# Redesigning a minibinder against Glycoprotein 24A

The target was Glycoprotein 24A from Dictyostelium discoideum.

Target sequence: MVDLKITLVNEDGESTISGKGHPLPAPLIFPPIYIFRFTQYQTEGKLWDKNEFQIKSGKIEFDGEEYDIPESKGTWSKDDEENAIDVNLHLFRPPEKFFPKN

Starting binder: MSEEGRREVRRIKRQAVAALRIIGSDGPEPRREADEVIRRLEEISPDDPERAARLFERLAREAKSPDIRRNARDLAERVRRVIARQ

Folding the sequences together gives this model.
Amino acid sequence: MVDLKITLVNEDGESTISGKGHPLPAPLIFPPIYIFRFTQYQTEGKLWDKNEFQIKSGKIEFDGEEYDIPESKGTWSKDDEENAIDVNLHLFRPPEKFFPKN
Amino acid sequence: MSEEGRREVRRIKRQAVAALRIIGSDGPEPRREADEVIRRLEEISPDDPERAARLFERLAREAKSPDIRRNARDLAERVRRVIARQ
Repeated sequence: MVDLKITLVNEDGESTISGKGHPLPAPLIFPPIYIFRFTQYQTEGKLWDKNEFQIKSGKIEFDGEEYDIPESKGTWSKDDEENAIDVNLHLFRPPEKFFPKN
Repeated sequence: MSEEGRREVRRIKRQAVAALRIIGSDGPEPRREADEVIRRLEEISPDDPERAARLFERLAREAKSPDIRRNARDLAERVRRVIARQ
């Protein structure tokens, strides 16, 4: 488990979640949804006040690598049983460097 | 069912809900369909993956949204793989 940070910009400004986490395997393809699980985290900004959000732009920083988030949509939710948070991003360009094919 | 299998079914259900919320953001009609599916999914225990598989298989045939139909086909296959490993 490594450092993971997601920065999202919407109409309310910039919001972040940062901590320790990883991408989950087997993203959904229809629509393309990439899931980032945080097990330790700190949040900032107003975007996290809603469970569903529009994204004007953003950035994912994972294990020293970056992926720019284009205009998109997302959701987030808590997994109380595993004490984790999932951030789910609808991305038409896959962040394949975070999701190895093999 | 094993603990690993139960956890995997829970993960599949959480992925399904995430997809449904994104699909439902496209307008009021997709929202209504997505919300109904979410309600039904939330009633199904991770210990009863056969019910989840049957729901996804029905959605793959009958859902009005093409995105729901395609995701349901994939999600049904994933749940069926968990069942087969038990």

All structures and effects on binding were computed rather than measured, with each verdict reflecting how a predicted interface was rated.

## 1. N71->L

N71->L, in binder helix 4, was predicted to boost binding and was kept. Asparagine had rested against target F30 and hydrogen-bonded to its backbone, whereas leucine only brushed target L28, F30 and P31. Binder A19 gained contact with target P31, though other helix 1 contacts lapsed. A nonpolar side chain may have suited this greasy loop, but the contacts alone did not explain the gain.

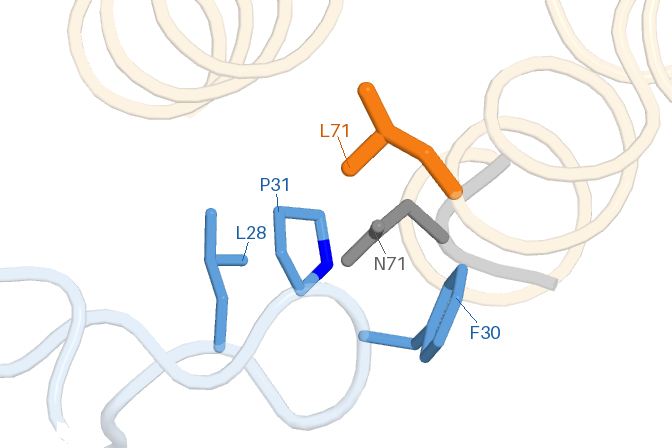
N71->L beside target L28, F30 and P31, with the old side chain gray, the new one orange and target residues blue. Here and below, any dashes link polar atoms that lie close in one sampled model; some don't hold up in repeat predictions, and the text doesn't count them.

## 2. D74->Q

With D74->Q, also in helix 4, predicted affinity increased, giving a new running best. Aspartate had scarcely reached target L28 and I29. Glutamine lay against L28 and hydrogen-bonded to the target backbone at I29 and F30, probably helped by its extra length and an amide that can both donate and accept hydrogen bonds.

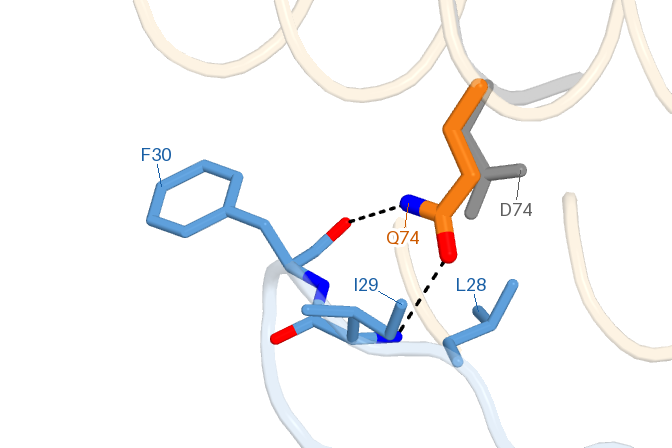
D74->Q with target L28, I29 and F30.

## 3. A18->P

A18->P, in helix 1, made a poorer predicted binder and was dropped. Proline kept alanine's contact with target N88, but binder R14 lost its hydrogen bonds to target S77 and the K78 backbone. Proline is bulkier than alanine and lacks a backbone NH, so it may have disturbed how the helix sat.

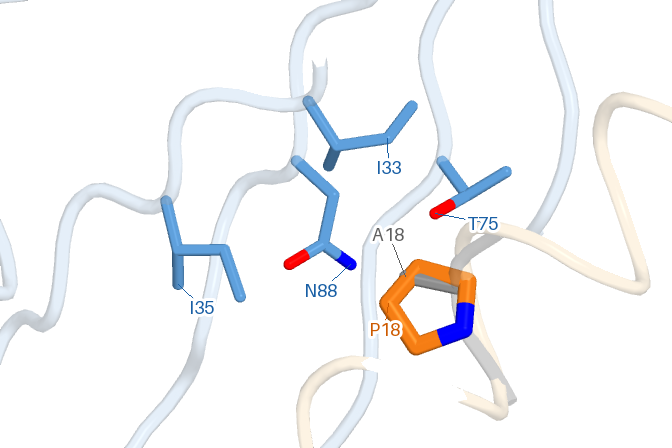
A18->P near target I33, I35, T75 and N88.

## 4. R78->M

R78->M, in helix 4, left predicted affinity about the same, so arginine stayed. Hydrogen bonds to the target backbone at A26 and P27 gave way to nonpolar contact with target L28, apparently an even trade.

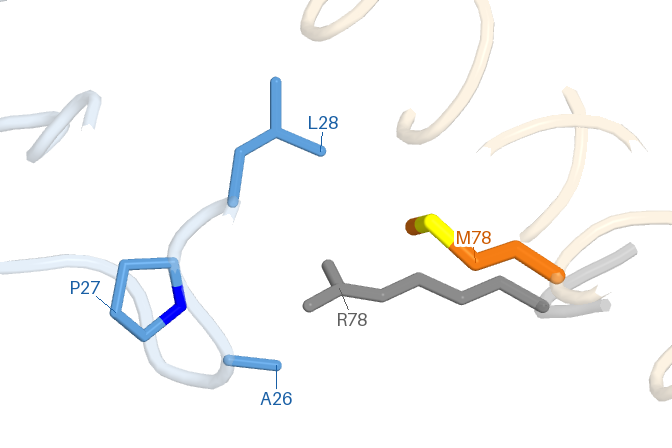
R78->M beside target A26, P27 and L28.

## 5. Q74->R

Q74->R was predicted to diminish binding greatly and was rejected. Glutamine had fitted against target L28 to F30, but this design could not be placed reliably on the target. Arginine may have been too long for that backbone-facing spot.

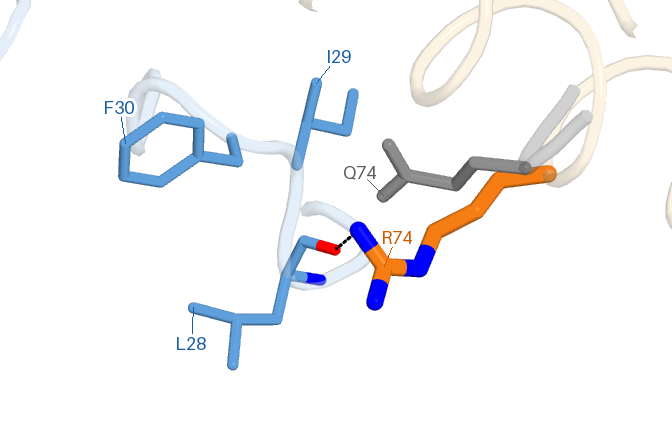
Q74->R with target L28, I29 and F30.

## 6. Q74->W

Q74->W gave a far poorer predicted binder than the running best. No dependable arrangement of the complex emerged, leaving the new contacts unknown. A bulky indole presumably could not reproduce glutamine's hydrogen bonds to the target backbone.

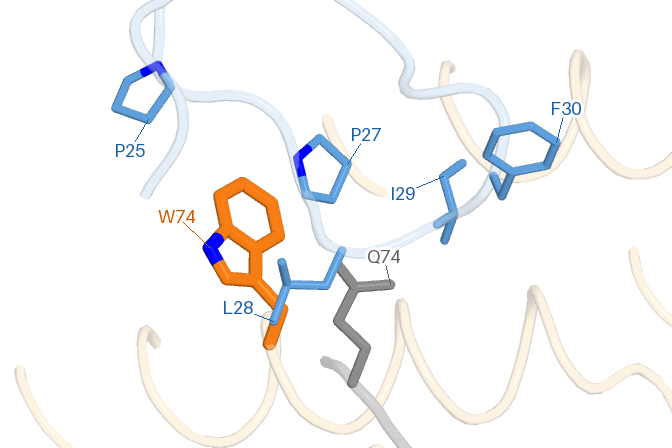
Q74->W near target P25, P27, L28, I29 and F30.

## 7. R14->E/Q74->Y

With R14->E/Q74->Y, predicted affinity decreased sharply, and neither change was kept. In helix 1, binder R14 had formed a salt bridge with target D86 and lain against target D79, so glutamate might have been repelled. Tyrosine meanwhile removed the amide at binder position 74. The binder's placement was uncertain, and this design could not separate the two effects.

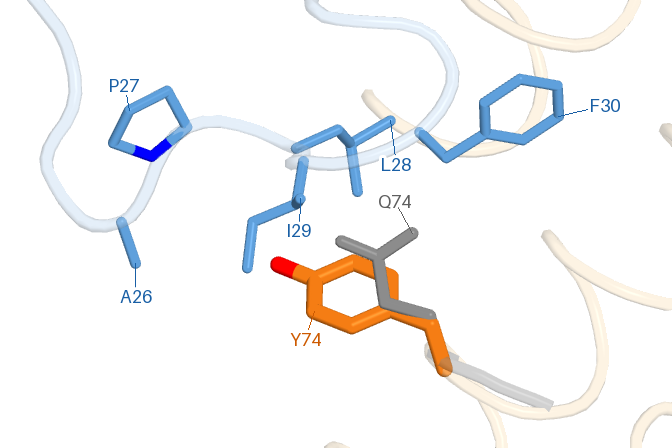
Q74->Y, laid onto the earlier design's pose, with target A26 through F30.

## 8. A18->V

A18->V was predicted to diminish binding substantially, so alanine remained. Valine kept the contact with target N88 and added target I33, but binder R31 lost its salt bridge to target E52. Together with the proline result, this suggested a tight spot against the target's strands, best filled by a small, helix-favoring residue.

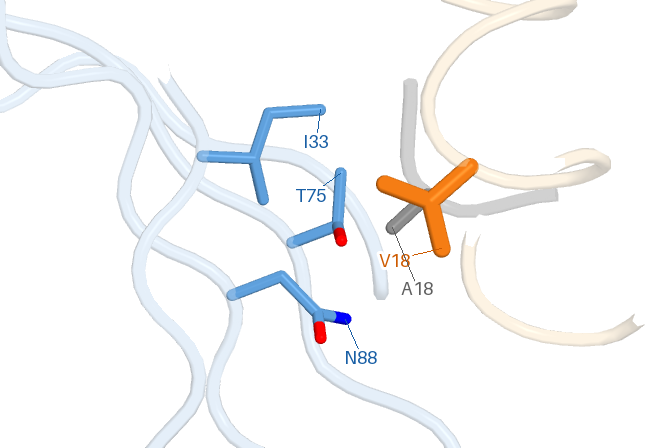
A18->V beside target I33, T75 and N88.

## 9. R70->W

R70->W, in helix 4, produced a much poorer predicted binder and was discarded. Arginine had leaned on target F30, while the tryptophan design found no reliable position. Two aromatic rings can pair well, but there may have been no room here for a rigid indole.

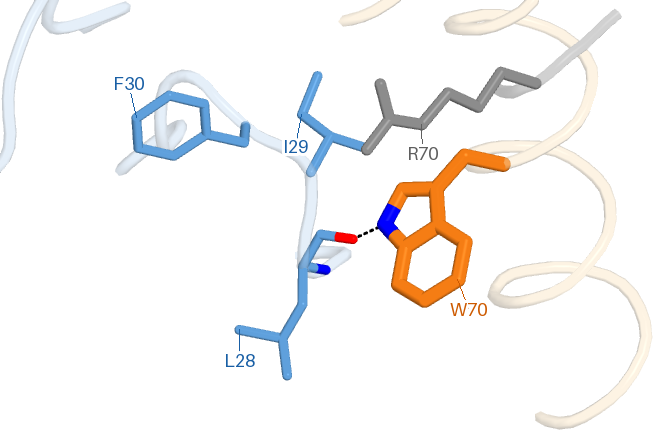
R70->W with target L28, I29 and F30.

## 10. Q74->Y

With Q74->Y alone, predicted affinity decreased steeply, and glutamine stayed. The modelled complex was again too uncertain to read, perhaps because the ring could not fit where glutamine had bonded to the target backbone. Tyrosine was thus enough for a large loss, leaving the effect of R14->E in design 7 unresolved.

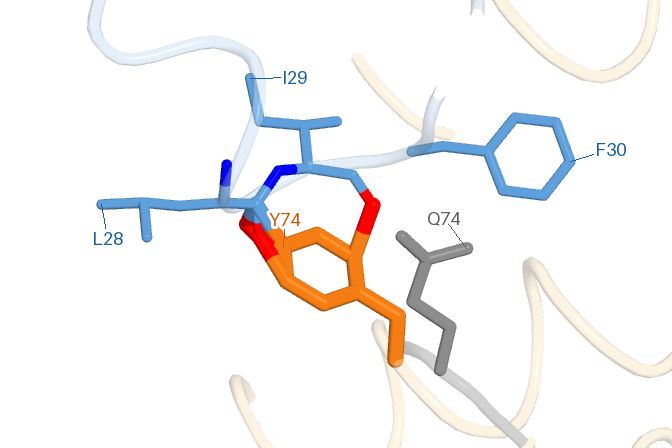
Q74->Y beside target L28, I29 and F30.

## 11. A19->F

A19->F, in helix 1, was predicted to diminish binding greatly and was dropped. Alanine had touched target P31, and phenylalanine also reached target I33 and H90. However, binder R10 lost its salt bridge to target D79, and binder R14 its hydrogen bond to target S77. The ring may have levered the helix out of position.

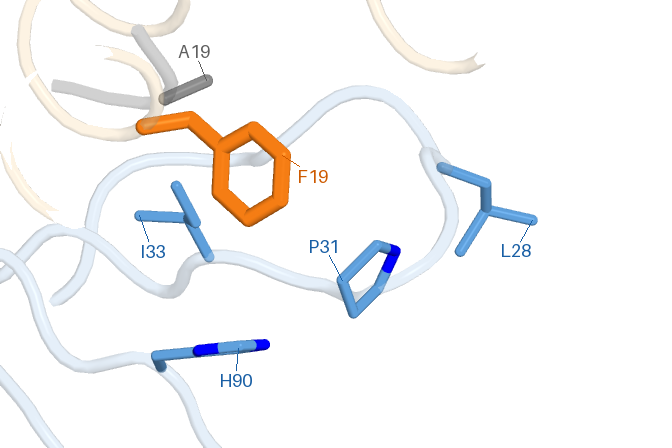
A19->F among target L28, P31, I33 and H90.

## 12. Q74->N/R78->Q

Q74->N/R78->Q yielded a far poorer predicted binder, leaving the running best unchanged. Both helix 4 positions lost their hydrogen bonds to the target backbone: asparagine merely grazed target F30, and glutamine target L28. The shorter side chains probably lacked reach, though neither change was tested alone. New polar contacts from binder R21 to target N51 and E52 did not compensate.

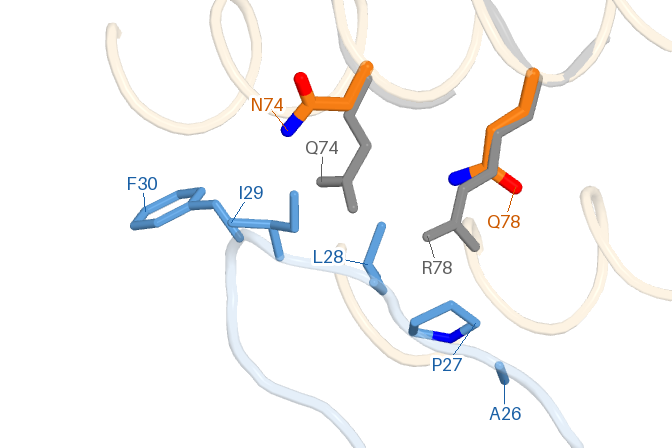
Q74->N/R78->Q with target A26 through F30.

## 13. R21->K/Q74->M

After R21->K/Q74->M, predicted affinity decreased greatly, and the pair was rejected. In helix 1, lysine only skimmed target E52 and T75, where arginine had rested. Methionine touched target F30 without glutamine's hydrogen bonds, and binder R78 lost its own to the target backbone. Either change could have contributed.

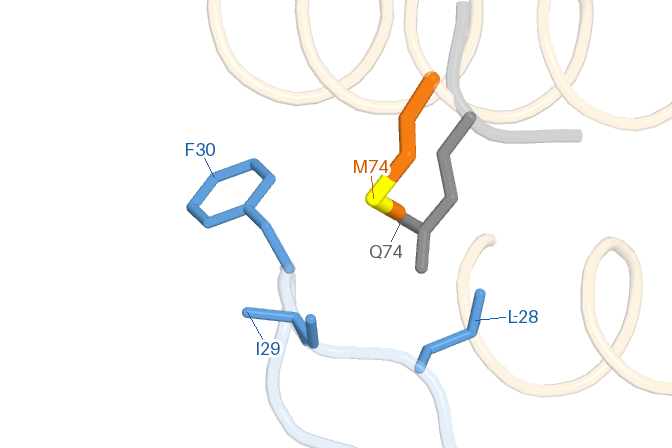
Q74->M near target L28, I29 and F30.

## 14. R11->Q

R11->Q, in helix 1, was predicted to boost binding greatly and became the running best. Arginine had made only glancing contact with target L24 and P25. Glutamine hydrogen-bonded to target R37, and binder R14 regained its salt bridge with target D79. A neutral amide was probably a better neighbor for R37 than another positive charge.

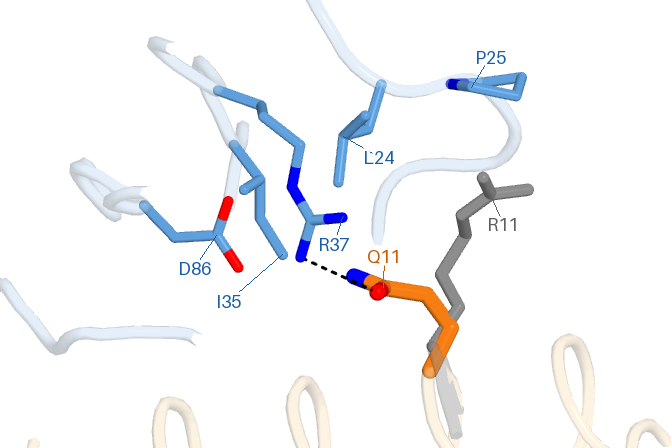
R11->Q with target L24, P25, I35, R37 and D86.

## 15. Q15->N/D47->S

Q15->N/D47->S made a better predicted binder, and both changes were carried forward. In helix 1, asparagine kept contact with target I35 but gave up target L28 and a hydrogen bond to the A26 backbone. Binder Q11 gained contact with target L24 and a hydrogen bond to target D86, while binder Q74 settled against target I29. The shorter residue may have let its neighbors move closer. Binder loop position 47 had no lasting target contact before or after, but neither change was isolated.

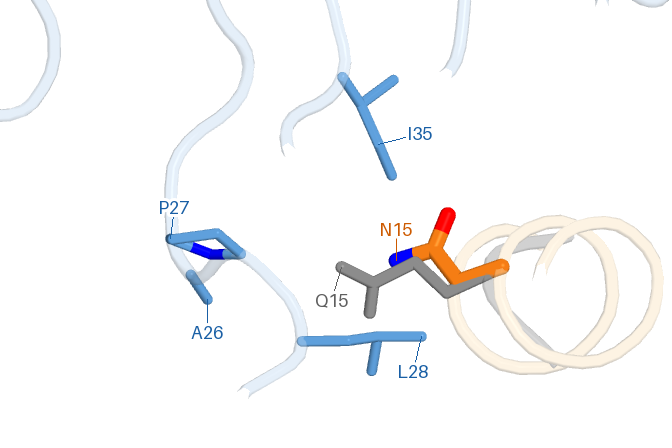
Q15->N beside target A26, P27, L28 and I35.

## 16. Q74->A

With Q74->A, predicted affinity decreased, so glutamine was retained. Alanine made no consistent contact, forfeiting the fit against target L28 and I29 and the hydrogen bonds to the target backbone. This suggested that avoiding bulk was not enough, and that glutamine's own interactions mattered.

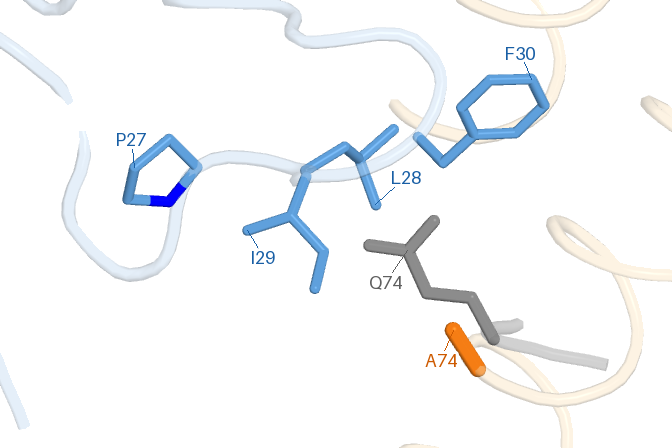
Q74->A with target P27, L28, I29 and F30.

## 17. I22->K

I22->K, in helix 1, gave a much poorer predicted binder and was dropped. Isoleucine had nestled against target K73, G74, T75 and H90, but the lysine design had no trustworthy placement. Replacing a compact nonpolar group with a positive charge near target K73 was a plausible cause.

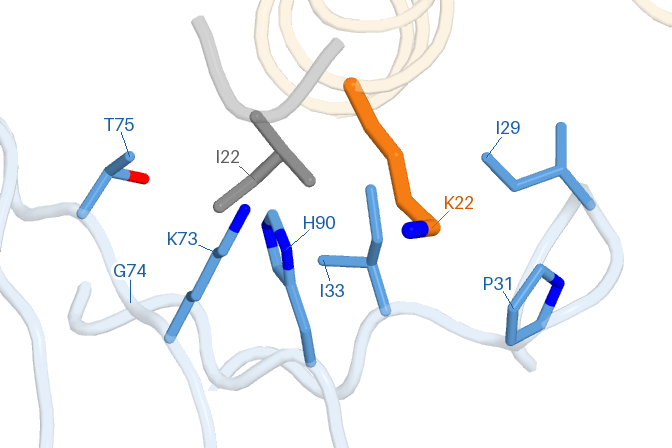
I22->K among target I29, P31, I33, K73, G74, T75 and H90.

## 18. I22->W

I22->W was predicted to diminish binding severely and was not kept. Tryptophan retained target K73 and H90 but exchanged G74 and T75 for P31 and I33. Farther along the helix, binder R6 and R10 lost salt bridges to target E81 and D79, respectively. Size therefore seemed to matter here as well as nonpolar character.

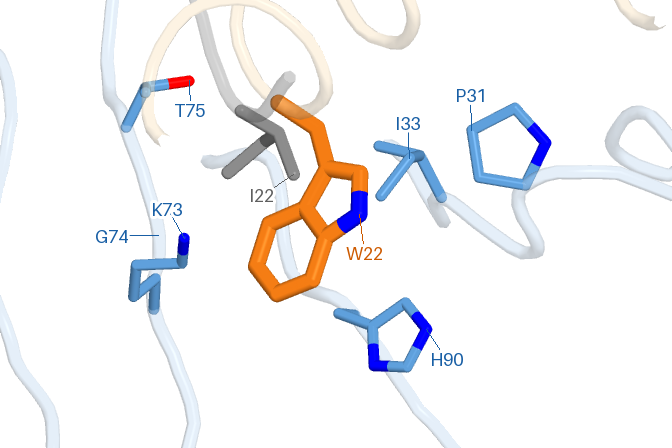
I22->W among target P31, I33, K73, G74, T75 and H90.

## What the predictions favored

The overall best was design 15, a far better predicted binder than the start, with a confidently modelled interface. It carried R11->Q/Q15->N/D47->S/N71->L/D74->Q.

Final binder: MSEEGRREVRQIKRNAVAALRIIGSDGPEPRREADEVIRRLEEISPSDPERAARLFERLAREAKSPDIRRLARQLAERVRRVIARQ

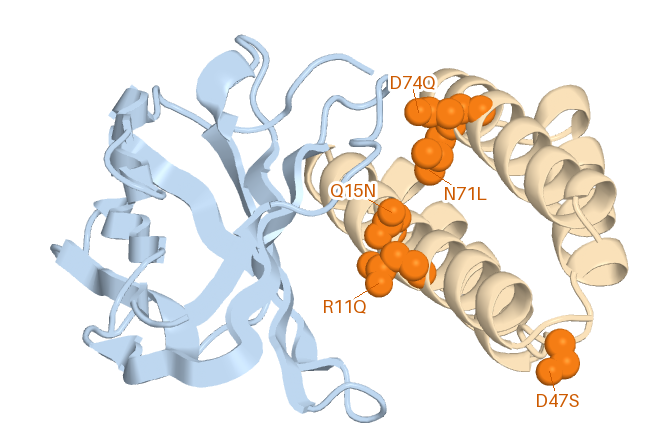
The final complex, with the target pale blue, the binder pale orange and side chains that differ from the start as orange spheres.

Along helix 1, the favored design paired binder R6, R10 and R14 with the target's acidic D79, E81 and D86, while binder D26 and helix 2's R31 met target K73 and E52. The predictions preferred a neutral amide at binder position 11, facing target R37, small alanines at binder positions 18 and 19, and compact, nonpolar isoleucine at 22. Binder N15 was supported only in combination with S47.

Along helix 4, they favored leucine at 71 beside target P31 and glutamine at 74, with the reach to hydrogen-bond to the target backbone at I29 and F30. Binder position 78 accepted arginine or methionine. The predictions argued against replacing binder Q74, enlarging A18 or A19, putting tryptophan at 70, or placing positive charge or a large ring at 22.